# A helical minibinder against ATP synthase subunit delta

The starting design is a 72-residue minibinder that lays its second helix across a mostly helical patch of ATP synthase subunit delta from Hippea.

Target sequence: MIDRKVSIRYARALLGVCADKGLDEDEILKMLKELDAFFGENPQVLEYLSTYVVSTDNKKKVIEQLVNNEMLADFLNYVIRKGRFALFSQIVEIFEELVDEKKGRVKAIVKSAVELDSEEKNKLKEQLSKKLNKDVEFEFFVDGDLIAGIIVQVKDVVYDGSVKTYLSNLEQRLLRLSV

Starting binder sequence: SDEEDDEKLEKAKKILEKKFPDNPKLAKVLFIRFMIVFTKIPKSDRDGQIKKIMILFGMNKKEAEKFLDEIQ

The binder's I32, M35 and I36 form a nonpolar strip, with M35 resting on target K61, V62 and Q65, and F31 lying alongside. Around them, binder K28 hydrogen bonds to the backbone of target Q65, binder R33 hydrogen bonds to target N42, and binder D6, on helix 1, forms a salt bridge with target K61.

Every structure and outcome here is computed, so each verdict reflects a modelled interface and no laboratory measurement. Each mutant carries one substitution and is compared with the current lead, initially the starting design.

## The helix 2 face and its neighbours

The first mutant is K28->R, at the binder lysine that hydrogen bonds to the target's Q65 backbone. Predicted binding is essentially unchanged, so the lysine stays. Arginine keeps that bond, adds one to the backbone of target L66 and packs against L66 too. These extras apparently count for little at the rim, perhaps because water competes for the same groups.

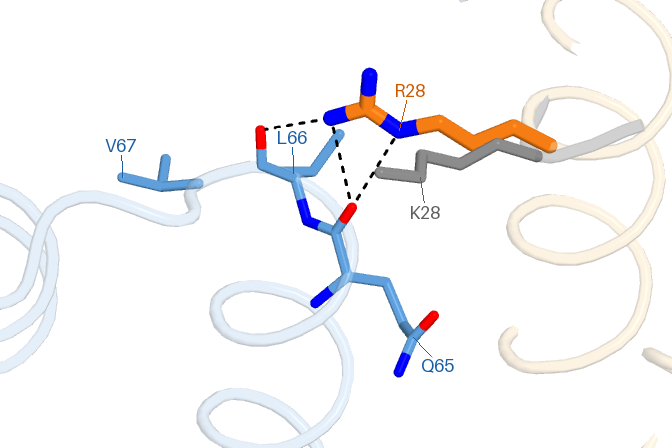
K28->R beside target Q65, L66 and V67, with the old side chain in gray, the new one in orange and target residues in blue. These views use one predicted model apiece and draw its polar contacts as dashes; the text goes by what most predictions agree on, which may be fewer bonds.

I36->Q replaces a binder isoleucine that sits against target Q44, V45 and Y48. Predicted binding is sharply reduced, and the mutant has no reliable placement on the target. A polar amide is probably a poor partner for a valine and a tyrosine ring, which offer it little in return for the water it sheds.

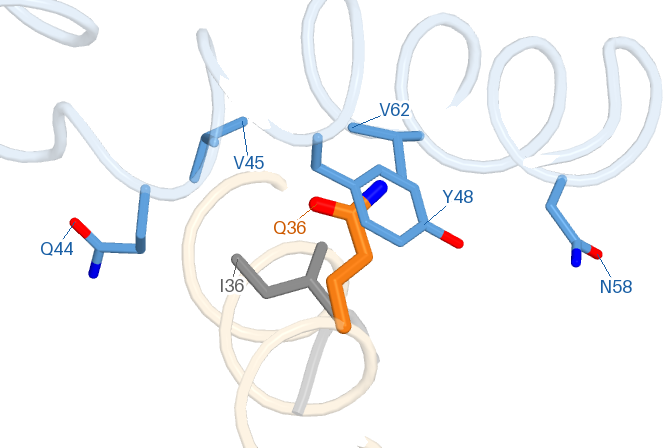
I36->Q laid onto the current lead's pose, near target Q44, V45, Y48, N58 and V62.

I32->K changes the middle of the strip, where the binder's isoleucine contacts target F38, V45, Q65 and L66. This is a far poorer predicted binder, with no convincing docked arrangement. The likely cost is burying a charge among largely hydrophobic side chains.

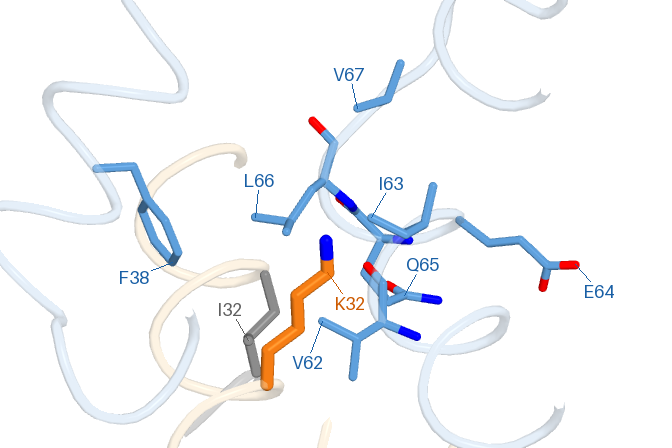
I32->K superimposed on the current lead's pose, with target F38, V62, I63, E64, Q65, L66 and V67.

K28->N returns to the binder lysine and its hydrogen bond to the target's Q65 backbone. Predicted binding stays about level, and the lead is retained. The shorter asparagine only grazes Q65. Since neither adding nor losing hydrogen bonds here makes much difference, this position seems to contribute little.

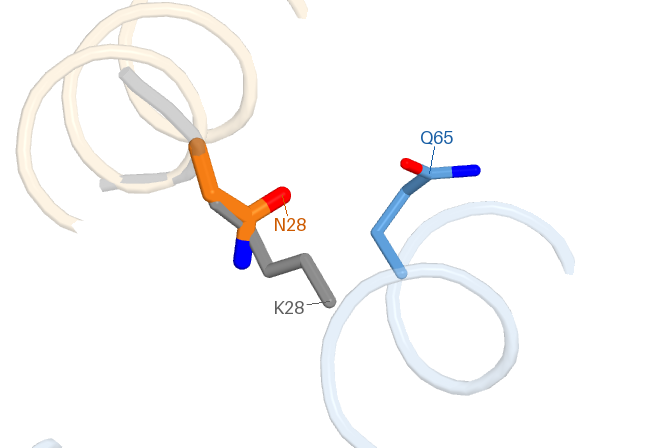
K28->N next to target Q65.

In F31->W, the residue replaced is the binder phenylalanine lying against target Q65. Predicted binding is reduced, and the modelled pose becomes uncertain. Tryptophan is still aromatic, but its larger ring system may not fit where the phenyl ring does.

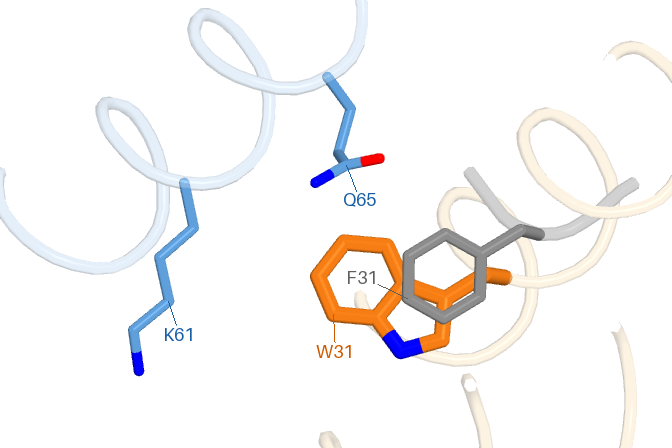
F31->W with target K61 and Q65.

K13->I alters a lysine on binder helix 1 that just brushes target Q65. The result is a much poorer predicted binder that finds no dependable pose. So faint a contact does not explain the loss. The lysine may instead support the binder's own structure or charge balance.

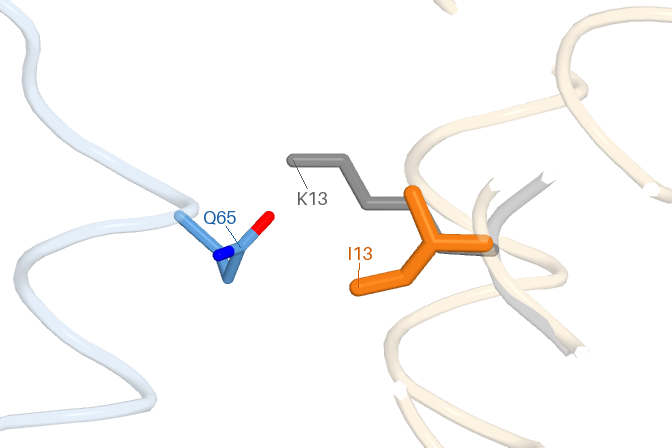
K13->I placed on the current lead's pose, near target Q65.

I32->F puts an aromatic ring where the binder's isoleucine nestles among target F38, V45, Q65 and L66. Predicted binding falls steeply, and the complex can no longer be modelled with confidence. Being hydrophobic is evidently not enough: a broad, rigid ring probably cannot occupy the space that suits a compact branched chain.

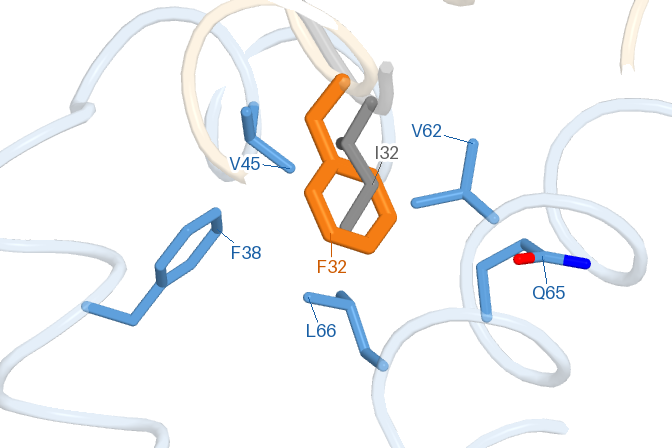
I32->F among target F38, V45, V62, Q65 and L66.

I36->V removes one carbon from the binder side chain that meets target Q44, V45 and Y48. Predicted binding is improved, and this mutant becomes the current lead. Valine touches the same residues, so the contacts alone do not show why. Unlike glutamine it keeps the spot nonpolar, and its smaller size may let the helix settle more comfortably.

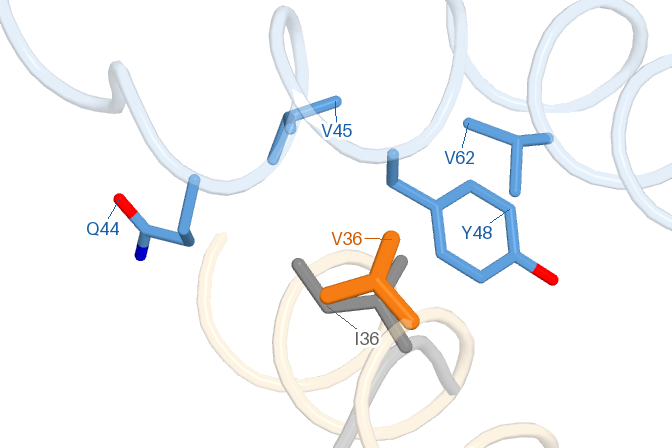
I36->V against target Q44, V45, Y48 and V62.

## Helix 1 and the edges of the interface

D2->S changes an aspartate near the binder's N terminus that has no consistent contact with the target. It makes a better predicted binder and is carried forward along with V36. The serine comes just within reach of target K61, which is too little to account for the gain. One possibility is that it eases charge repulsion within this very acidic stretch of the binder.

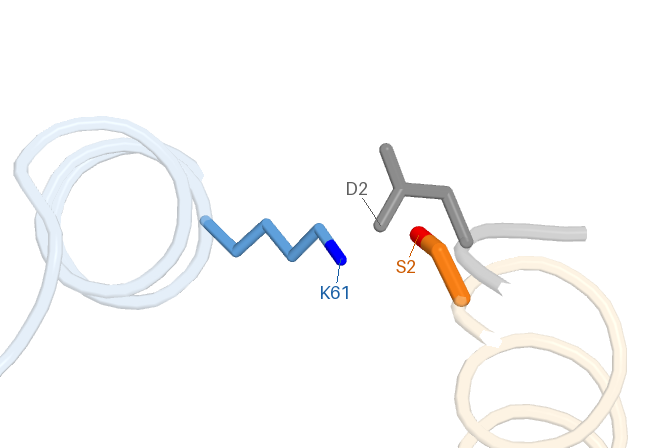
D2->S near target K61.

K13->E reverses the charge of the binder lysine that lightly touches target Q65. Predicted binding is reduced, so K13 stays. Glutamate skims Q65 much as lysine does, leaving the contacts uninformative. Both isoleucine and glutamate remove a positive charge, which may be part of what matters here, although isoleucine's larger loss suggests that polarity counts too.

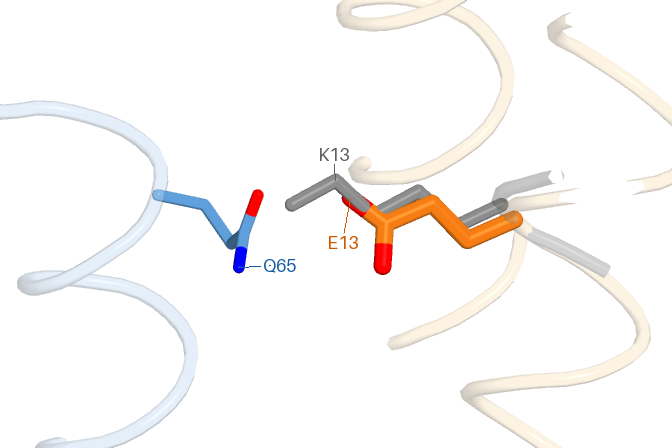
K13->E beside target Q65.

P42->Q replaces a binder proline at the far end of helix 2, with no stable contact to the target. Predicted binding is greatly improved, and the mutant takes over as the current lead, carrying S2, V36 and Q42. The glutamine makes no lasting contact either, and binder V36 no longer packs against target Q44. The benefit is therefore probably indirect. Proline restricts the backbone and lacks an amide hydrogen, so replacing it may let the end of the helix adopt a more suitable shape.

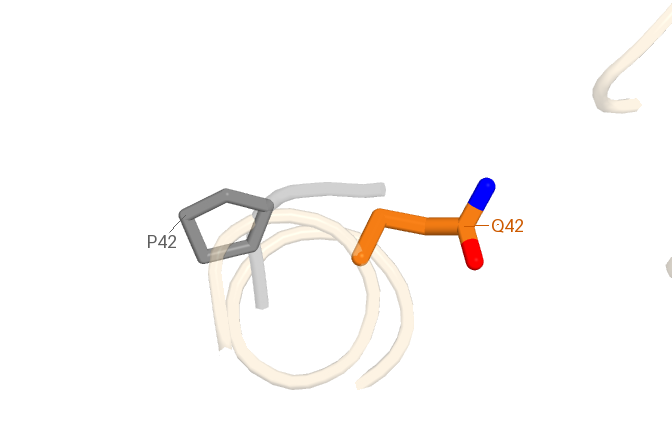
P42->Q on the binder, with no target residue close enough to be drawn.

E7->K flips the charge of a binder helix 1 glutamate that does not regularly touch the target. Predicted binding is about the same, and the substitution is not kept. Lysine also stays clear of the target, so this position appears to accept either charge, even though it adjoins the salt-bridging D6.

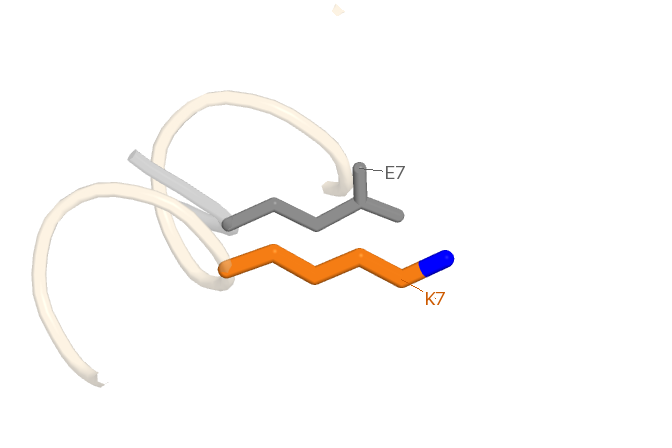
E7->K on the binder, with no target residue near enough to appear.

V37->N swaps a binder helix 2 valine that makes no persistent target contact. This mutant is a poorer predicted binder. Asparagine gains only a glancing contact with target Q44. It is polar and a weak helix former, so it may unsettle the binder's packing right next to V36.

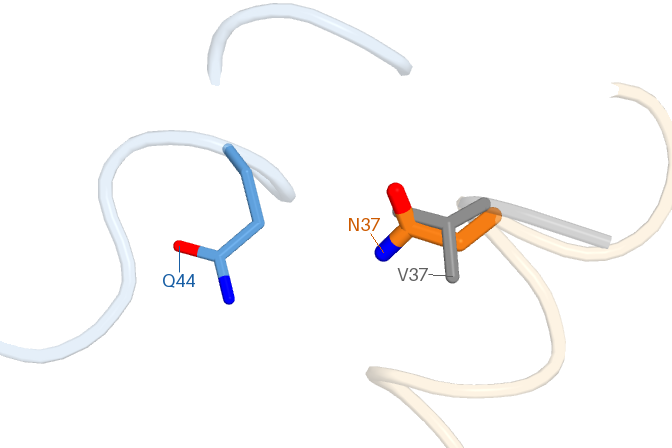
V37->N near target Q44.

## Facing target F38 and Q65

I32->W again replaces the binder isoleucine that contacts target F38, V45, Q65 and L66. Predicted binding is drastically reduced, with no trustworthy pose. Tryptophan is probably too bulky. Taken with lysine and phenylalanine, it points to a site that is selective for both shape and nonpolar character.

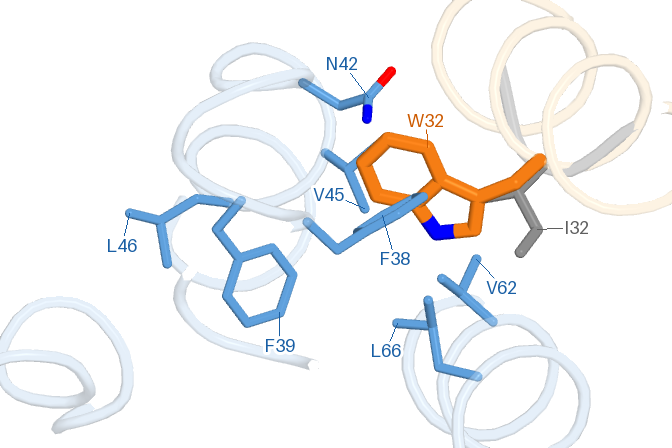
I32->W overlaid on the current lead's pose, with target F38, F39, N42, V45, L46, V62 and L66.

F31->R exchanges the binder ring that rests on target Q65 for a long, charged side chain. A far poorer predicted binder results. Arginine hydrogen bonds to Q65, and binder K28 regains the bond to the Q65 backbone that had lapsed in the current lead. These bonds apparently cannot replace the phenyl ring's packing. With tryptophan also losing ground, though less, the position seems to prefer a nonpolar ring of moderate size.

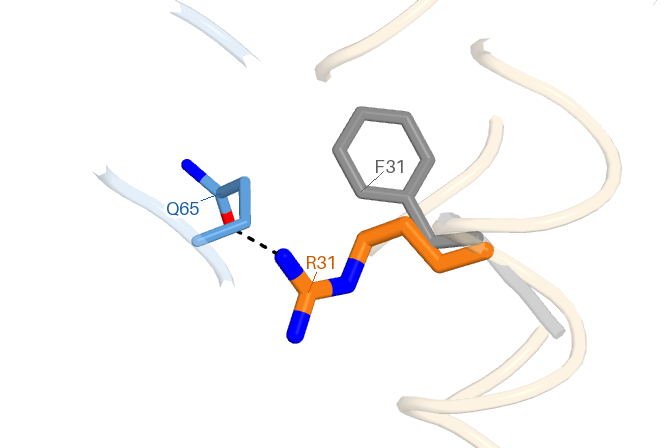
F31->R against target Q65.

V29->L lengthens a binder valine that, in the current lead, packs against target F38. Predicted binding is reduced, so the valine remains. Leucine still meets F38, and the contacts give no clear cause. Its extra reach may crowd that ring or shift the helix slightly.

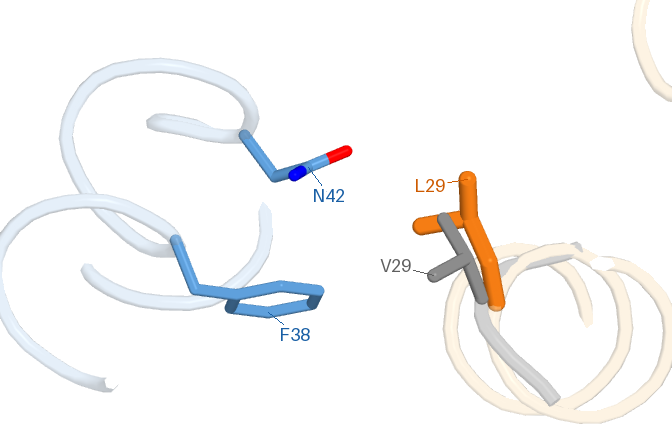
V29->L with target F38 and N42.

## The resulting interface

The best design overall combines D2->S, I36->V and P42->Q. It is a far better predicted binder than the starting design, and its interface is modelled with confidence.

Final binder sequence: SSEEDDEKLEKAKKILEKKFPDNPKLAKVLFIRFMVVFTKIQKSDRDGQIKKIMILFGMNKKEAEKFLDEIQ

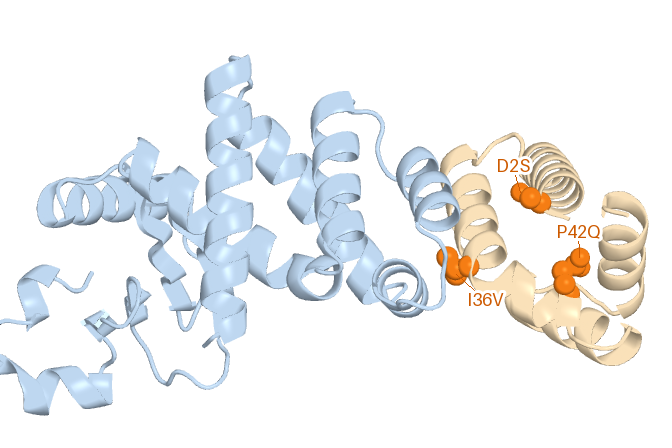
The whole final complex, with the target in pale blue, the binder in pale orange and the side chains that differ from the start as orange spheres.

Against this target, the predictions favor a helix presenting compact hydrophobic side chains. Binder position 32 is central and does best as isoleucine, against target F38, V45, Q65 and L66. Valine is preferred at 29, on target F38, and at 36, on target V45 and Y48, while phenylalanine suits 31, over target Q65. Binder M35 on target K61, V62 and Q65, the D6 salt bridge to target K61 and the R33 hydrogen bond to target N42 all persist, although no mutant tests them.

Away from the core, the predictions favor serine at binder position 2, lysine at 13, valine at 37 and, strongly, glutamine over proline at 42, while 7 and 28 tolerate the changes tried. They argue against extra bulk at 29, 31 and 32, against charged or polar side chains at 31, 32 and 36, and against giving up close packing for added hydrogen bonds.